Antibody mutations against a Subtercola chromo domain-containing protein

A glutamate stands in a short acidic loop of the target, between a helix and a strand, and the starting antibody reaches it from two heavy-chain loops at once. The target is a chromo domain-containing protein from Subtercola, and the sequence here may be just one domain of it. The binder is an antibody Fv. All structures and binding changes described here are computed, and none has been measured at the bench.

Target sequence: MMKVELKDTGPYVDIRPLPDYRARFWTRPPASSVSQREMSAYRYLEWQLTGVRDVREAQAWVDERSDEYEECTLYASAPVDETIIWLRVSGWDPNRAMWDSRESFES

Starting Fv: VH: QVQLVQSGAEVKKPGSSVKVSCKVSGGEFIFRALNWVRQAPGQGLEWMGRIMTMMGIANYAQKFQGRVTITADESTSTAYMELSSLRSEDTAVYYCARNEFKTPFAIWGQGTMVTVSS VL: DIQMTQSPSSLSASVGDRVTITCQASQDISNYLNWYQHKPGKAPNLLISDATSLQTGVPSRFSGSGSGTHFTFTISSLQPEDIATYYCQHSNNYDPSTFGQGTKLEIK

Here is the predicted structure of the unmutated complex.
């Protein structure tokens, strides 16, 4: 359940107005049988999107290419100190779908 | 504007193979799956297969499995459909077609007549 | 592969008539069914996507309904320019696509 809360003005933050985005297009390879294919792990190719105005533009680019994947995961990325942080902004890793459903989101 | 331009008509003997090309111009080639459809004289539309241009993964209608190979060459922005062991009933116009956003099979090539005769 | 069976194979009707074409899938395809109009010498023209969604610029006399295995395409009042062959098609991003055999529509 989404919760909404008014927040006071906090301390200084470093706002990155134009993050890069990463899109992972997932599919399962062809298999000799239906049961073998359902047991196969998804593989992916990953594309970096730069010069994107916001997540809505990145999501639109992904949606327009939905005939190129079974599943898509979209991340926003930015450098933080000497590393790169990825924030998942859309979709889900299909290889972890059974793990997530087994854990369930209990409050 | 995106256009699909196909190779010219071909006359083939039974038992041979044909390879039809489909060049994408006026837009990006990858990130859009490309389909092949044929229509024999007096017959309906028949879907043959499709290639996911990004991953190079093709799938085919069961009827053509084993006889058809669909490939893509990103460097030339061209997809190919090769049909082997040709028979007279393979005489048809062969089309490539692809989706635009939310419009299935929005863009079609001009068609390639393949005639199989002795 | 999913088989698509259209009915009827051909149809003759008068201007102003209501025309109904059906399409049956060999297994549940949810709403992944499209309807095309195909006139000789032209590419097929998408009229309806996802069973019910009328495409931009398509006259409102065309409609589609159904889900699962049974689908219906309707022209509420037939016009002379509607002479064509009509196809249903199962299509999603993963499974092999399939066209129905077509319905040839003629005006009496």
């Amino acid at each position: 359940m989404m919760k909404v809360e008014l927040k006071d003005t906090g301390p200084y933050v470093d706002i990155r107005p134009l993050p890069d985005y990463r899109a992972r297009f997932w599919t399962r390879p062809p298999a000799s049988s239906v049961s073998q294919r359902e047991m196969s792990a998804y593989r992916y190719l990953e594309w970096q999107l730069t010069g994107v105005r916001d997540v809505r533009e990145a999501q639109a680019w992904v949606d327009e290419r939905s005939d190129e994947y079974e599943e898509c995961t979209l991340y926003a990325s930015a450098p933080v100190d000497e590393t790169i942080i990825w924030l998942r902004v859309s979709g889900w890793d299909p290889n972890r779908a059974m793990w997530d459903s087994r854990e369930s989101f209990e409050s | 504007q995106v256009q699909l331009v196909q190779s010219g008509a071909e006359v083939k003997k039974p038992g041979s193979s044909v390879k039809v090309s489909c060049k994408v111009s006026g837009g990006e080639f990858i990130f859009r799956a490309l389909n092949w459809v044929r229509q024999a004289p007096g017959q309906g539309l028949e879907w043959m297969g499709r290639i996911m241009t990004m991953m190079g993964i093709a799938n085919y209608a069961q009827k053509f499995q084993g006889r058809v190979t669909i490939t893509a060459d990103e460097s030339t922005s061209t997809a190919y459909m090769e049909l082997s062991s040709l028979r007279s009933e393979d005489t048809a116009v062969y089309y490539c077609a692809r989706n635009e956003f939310k419009t299935p099979f929005a863009i079609w090539g001009q068609g390639t007549m393949v005639t199989v005769s002795s | 592969d999913i088989q698509m069976t259209q009915s009827p194979s051909s149809l003759s009707a008068s201007v102003g008539d209501r025309v109904t074409i059906t399409c049956q899938a060999s297994q549940d395809i949810s709403n992944y069914l499209n309807w095309y109009q195909h006139k000789p010498g032209k590419a097929p023209n998408l009229l309806i996507s996802d069973a019910t969604s009328l495409q931009t610029g398509v006259p409102s006399r065309f409609s589609g309904s159904g889900s699962g295995t049974h689908f219906t395409f309707t022209i509420s009042s037939l016009q002379p320019e509607d002479i064509a062959t009509y196809y249903c098609q199962h299509s999603n991003n993963y499974d092999p696509s399939t066209f129905g055999q077509g319905t040839k529509l003629e005006i009496k």

Antibody residues carry the prefix H: or L: for the heavy or light chain, and residues without a prefix belong to the target. Numbering runs sequentially along each chain and follows no antibody scheme.

The glutamate is E68. Its neighbor D67 shares the loop, and the preceding helix carries W61, D63, E64 and R65. Alongside lie strands bearing F25, T27, Y44, L45 and W47, a largely hydrophobic surface. Each mutant is compared with the parent, meaning the best design at that point.

1. H:T53→D, in CDR-H2, leaves predicted binding about where it was. The threonine hydrogen-bonds to E68 through its backbone and its side chain, whereas the aspartate gives up these bonds and rests against L45. H:R32 loses its backbone bond to E68 too, but it also moves away from the like-charged R65, and H:N99 picks up a hydrogen bond to E68. The gains and losses seem to cancel, and the starting design remains the parent.

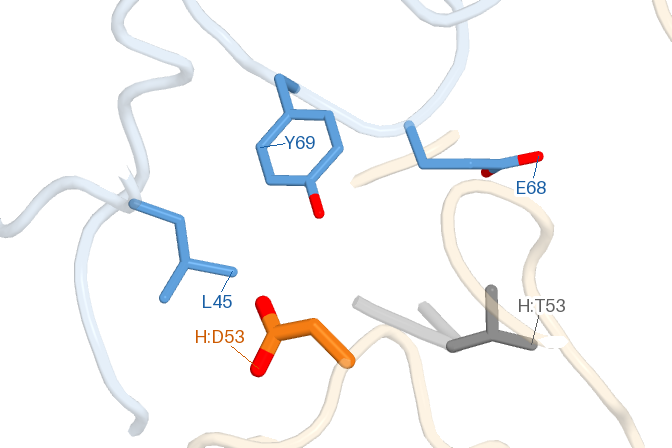
H:T53→D near L45, E68 and Y69, with the old side chain in gray, the new one in orange and target residues in blue. Only one of the repeated predictions is pictured each time, with dashes for its possible hydrogen bonds; the text counts only contacts that most of the models share.

2. With H:T53→S, the modelled interaction gets weaker. Serine keeps a hydroxyl like the one that threonine offers E68, but it lacks the branching methyl and allows the backbone more freedom. A looser CDR-H2 could be the cause, although the mutant's placement is too uncertain to show which contacts survive. The threonine stays.

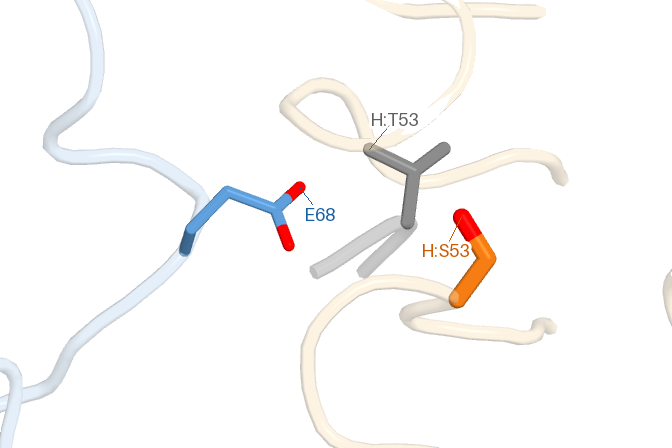
H:T53→S, shown with E68.

3. H:N99→Q, in CDR-H3, is computed to be unfavorable. The asparagine hydrogen-bonds to D67, and glutamine carries the same amide one methylene farther out. That may spoil the geometry of the bond without offering anything in return. No reliable arrangement of the complex emerges to confirm this, and the mutation is dropped.

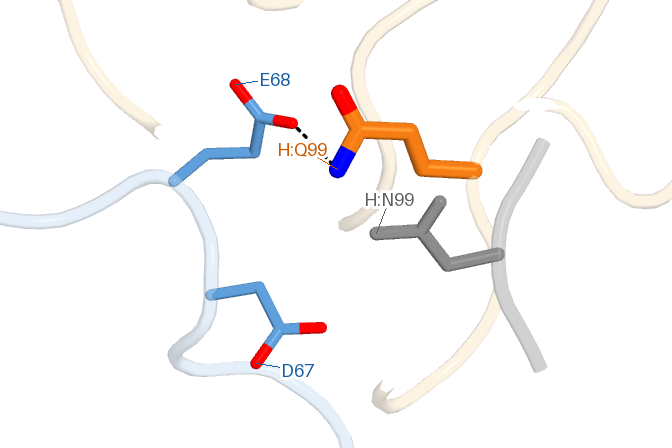
H:N99→Q beside D67 and E68.

4. The CDR-L3 mutant L:N93→L is predicted to bind more weakly. In the parent, the asparagine lies against S66 and D67 and hydrogen-bonds to the S66 backbone. Leucine is similar in size but has no polar side-chain atoms, so it probably makes a poor neighbor for this polar stretch. That is an inference from the parent, since the mutant cannot be docked with confidence. The asparagine is kept.

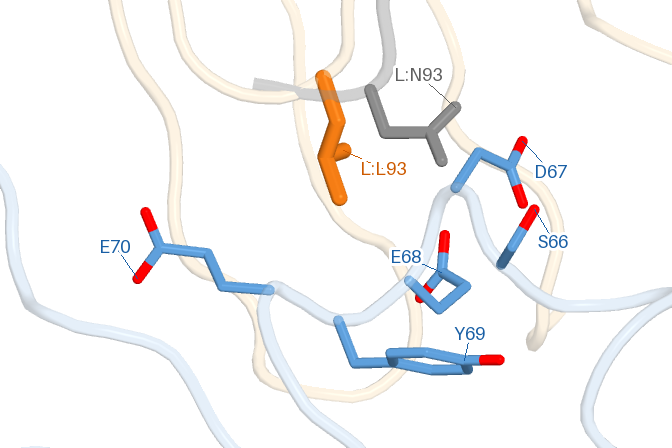
L:N93→L next to the target stretch from S66 to E70.

5. H:M54→F, in CDR-H2, weakens the modelled interaction. The methionine nestles among F25, L45 and W47 while its backbone bonds to E68. A methionine can bend to follow an uneven surface, and a broad, rigid ring may not fit the same space even though it is also hydrophobic. The mutant's own contacts are unresolved, and the parent is unchanged.

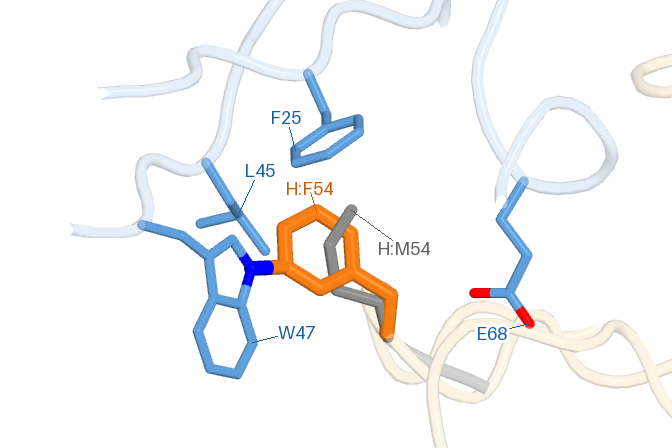
H:M54→F among F25, L45, W47 and E68.

6. For H:F31→R, in CDR-H1, the prediction is weaker binding. The phenylalanine sits against the rings of F25, W47 and W61 and touches R65. Arginine would bring a charge into this mostly aromatic pocket and place it near another positive residue. Either effect could explain the result, but the model settles on no dependable binding mode. The phenylalanine is retained.

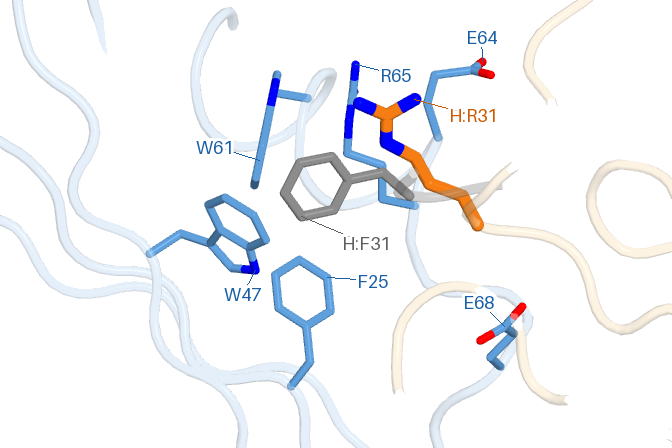
H:F31→R with F25, W47, W61, E64, R65 and E68.

7. H:F101→K, in CDR-H3, is predicted to bind more tightly. The phenylalanine lies on D63 and E64, an acidic part of the helix with little to offer an aromatic ring. Lysine keeps the contact with E64, and the adjacent H:K102 now reaches D63. Elsewhere, H:R32 comes to rest on R65 and L:N93 leaves D67. The new lysine forms no salt bridge in this model, so the benefit plausibly comes from a general match between a positive loop and a negative surface. This mutant becomes the parent.

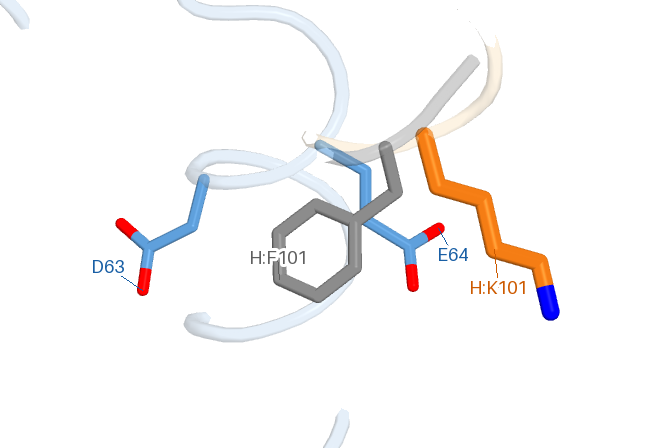
H:F101→K facing D63 and E64.

8. H:M52→L, in CDR-H2, makes no appreciable difference to the modelled interaction. Leucine leans on E68 just as methionine does, which suggests that either medium-sized hydrophobic side chain can serve here. H:F31 slips off F25 and L:N93 off S66, at no evident net cost. With nothing gained, the parent keeps its methionine.

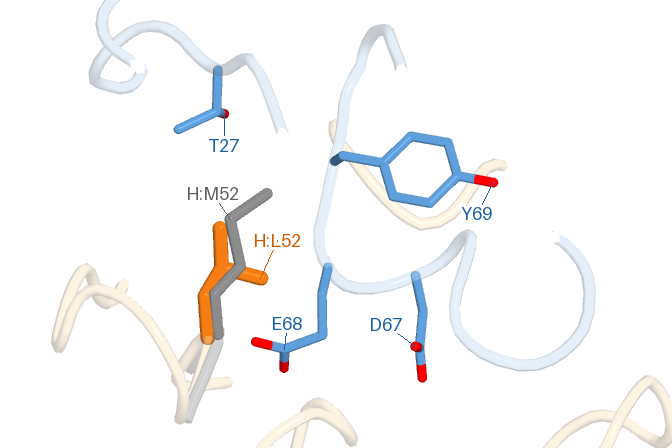
H:M52→L near T27, D67, E68 and Y69.

9. H:N99→R is computed to be roughly neutral. In place of the asparagine's hydrogen bond to D67, arginine lies along D67 and E68 and forms a salt bridge with E68. New contacts join H:M52 to T27, H:M54 to Y69 and H:N59 to P30, while H:R32 loses its backbone bond to E68 and withdraws from R65. The positive charge may compensate for a longer side chain in a way that glutamine cannot, but the exchange is only even, and it is not carried forward.

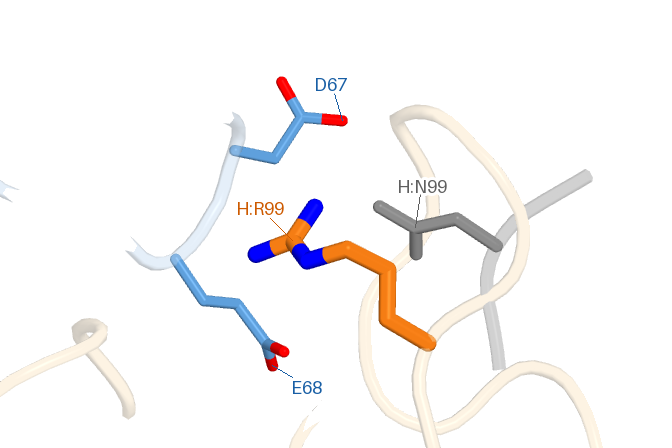
H:N99→R alongside D67 and E68.

10. With H:M55→F, in CDR-H2, the modelled interaction gets stronger. The parent's methionine covers T27, Y44 and L45. The ring keeps that footprint and extends it to F25 and W26, and H:M52 also comes into contact with T27. This part of the strand surface apparently has room for a flat aromatic group that buries more of it. The same substitution fares worse one residue earlier, so neighboring hydrophobic positions can need different shapes. H:F55 joins H:K101 in the new parent.

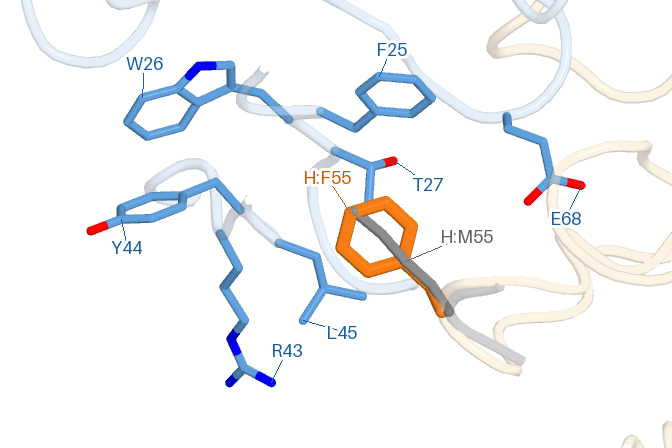
H:M55→F with F25, W26, T27, R43, Y44, L45 and E68.

11. H:F31→I is predicted to bind much more weakly. The parent's ring contacts W47, W61 and R65, but isoleucine touches only E64 and R65, leaving the tryptophans behind. The whole Fv shifts on the target. H:R32 gains a salt bridge with E64 and loses its backbone bond to E68, H:A33 leaves D67, and fresh contacts from H:F55 to Y69 and H:N59 to P30 do not make up the deficit. Together with the arginine mutant, this suggests that the pocket needs the reach and flat face of a ring, beyond simple hydrophobicity. The parent stands.

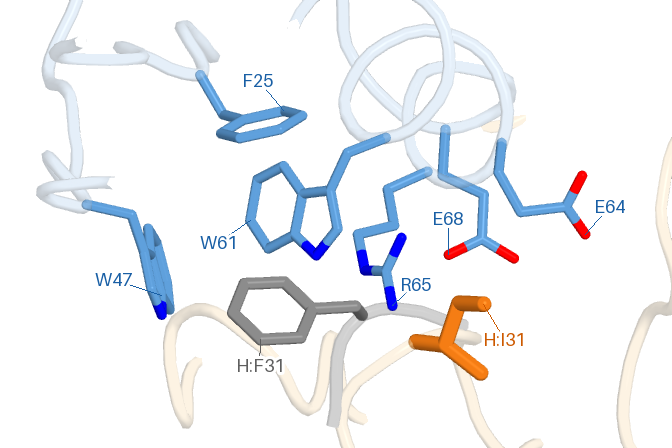
H:F31→I with F25, W47, W61, E64, R65 and E68.

12. H:T53→P is computed to be favorable. Proline forfeits the threonine's hydrogen bonds to E68 and makes no lasting contact with the target itself. The gains appear in CDR-H1, where the H:F31 backbone bonds to Y69 and H:R32 forms salt bridges with D67 and E68. H:R32 also escapes the like charge of R65, though it gives up its backbone bond to E68, and H:A33 no longer rests on D67.

Proline restricts the backbone, so it may hold CDR-H2 in a shape that lets the adjacent loop engage the acidic residues. Since aspartate also sheds the bonds to E68 without penalty, and serine fares worse despite its hydroxyl, conformation probably matters more here than direct bonding. The proline is carried into the parent.

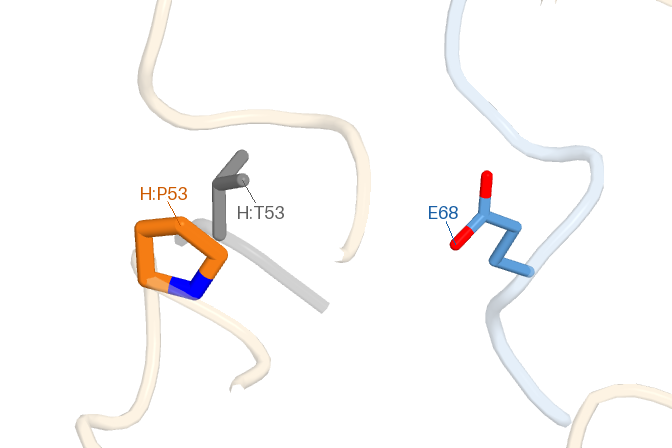
H:T53→P, shown with E68.

13. Predicted binding is essentially unchanged by L:D95→E, in CDR-L3. The aspartate only grazes R37, and the longer glutamate brushes V34 instead. Both keep a negative charge at the rim of the interface, where a small change in length seems to matter little. The aspartate stays.

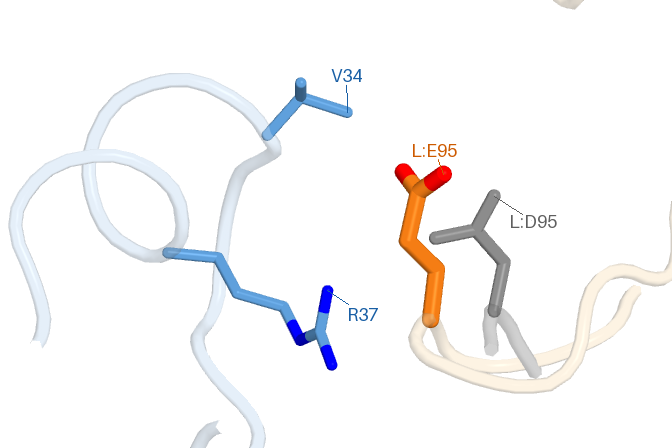
L:D95→E near V34 and R37.

14. H:L34→I, in CDR-H1, leaves the modelled interaction about the same. Neither side chain has a persistent contact with the target. Any effect would have to pass through the antibody's own packing, which appears to accept either isomer. The parent is kept.

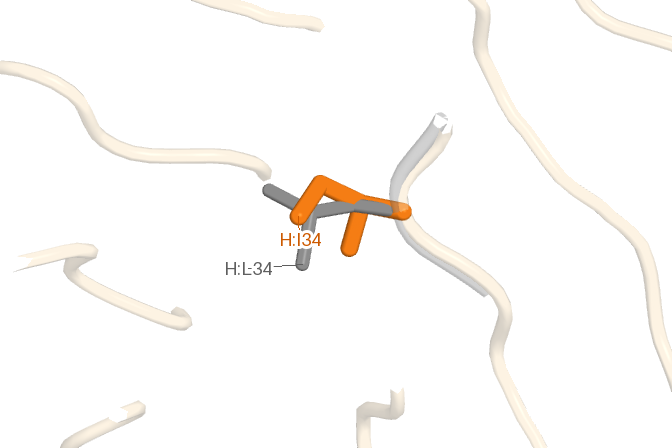
H:L34→I, with no target residue close enough to be drawn.

15. The CDR-H1 mutant H:R32→I is predicted to bind more weakly. The arginine forms salt bridges with D67 and E68 and hydrogen-bonds to the E64 backbone, while the short, uncharged isoleucine merely skims E68 and Y69. H:A33 trades its backbone bond to E68 for a simple contact, H:K101 leaves E64 and bonds to D67 through its backbone, and H:E28 meets R65. These adjustments apparently cannot replace the charge pairing, and the arginine remains.

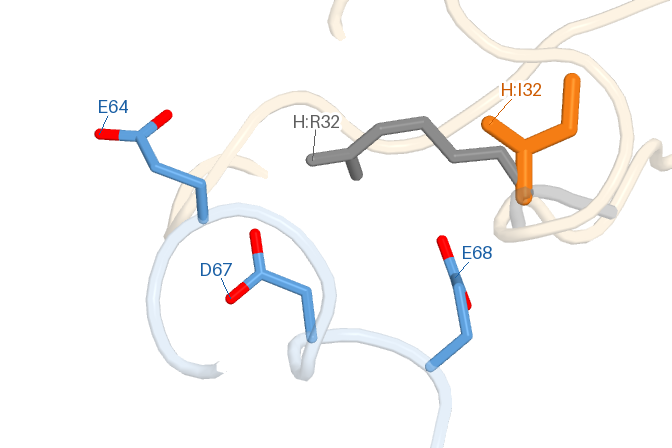
H:R32→I beside E64, D67 and E68.

16. H:I30→L, in CDR-H1, has no clear effect on predicted binding. Both side chains rest on W47, so the position of the branch seems unimportant to this contact. H:K101 loses touch with E64 and H:K102 loses a backbone bond to D67, yet the overall result barely moves. The mutation is not adopted.

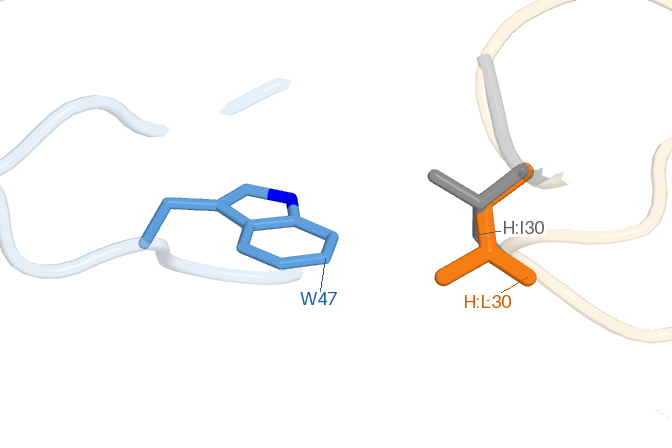
H:I30→L against W47.

The best design overall is mutant 12, which combines H:F101→K, H:M55→F and H:T53→P. It is predicted to bind far more tightly than the starting Fv, although confidence in its modelled interface is only moderate.

Final Fv: VH: QVQLVQSGAEVKKPGSSVKVSCKVSGGEFIFRALNWVRQAPGQGLEWMGRIMPMFGIANYAQKFQGRVTITADESTSTAYMELSSLRSEDTAVYYCARNEKKTPFAIWGQGTMVTVSS VL: DIQMTQSPSSLSASVGDRVTITCQASQDISNYLNWYQHKPGKAPNLLISDATSLQTGVPSRFSGSGSGTHFTFTISSLQPEDIATYYCQHSNNYDPSTFGQGTKLEIK

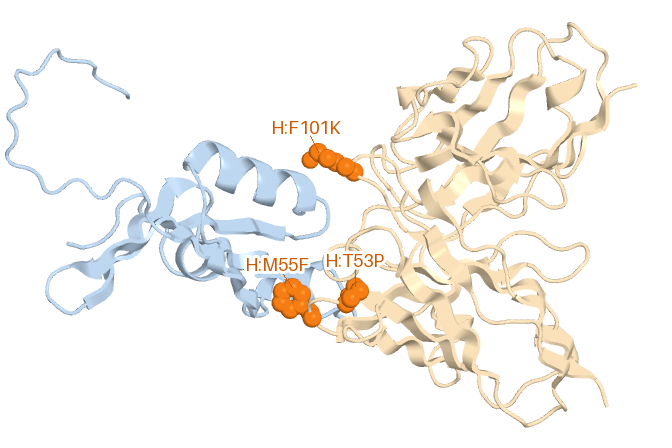
The whole final complex, with the target in pale blue, the binder in pale orange and the side chains that differ from the start as orange spheres.

The predictions favor a binder that covers the target's hydrophobic strands and meets the adjoining acidic helix and loop with positive charge, mainly through the heavy chain. On the hydrophobic side, they favor an aromatic ring at H:31 for the pocket of F25, W47 and W61, a flexible methionine at H:54 against F25, L45 and W47, and phenylalanine at H:55 over T27, Y44 and L45. Leucine serves about as well as the original residue at H:30 and H:52.

On the acidic side, they favor arginine at H:32, paired with D67 and E68, and lysine at H:101, which in the final model bonds to the D63 backbone, lies on E64 and forms a salt bridge with D67. Proline is preferred at H:53, probably for loop shape. Asparagine or arginine suits H:99, and asparagine suits L:93.

The changes to avoid, according to these models, are arginine or especially isoleucine at H:31, phenylalanine at H:54, serine at H:53 and glutamine at H:99. Hydrophobic side chains are also disfavored where they face the acidic stretch, as with isoleucine at H:32, phenylalanine at H:101 and leucine at L:93.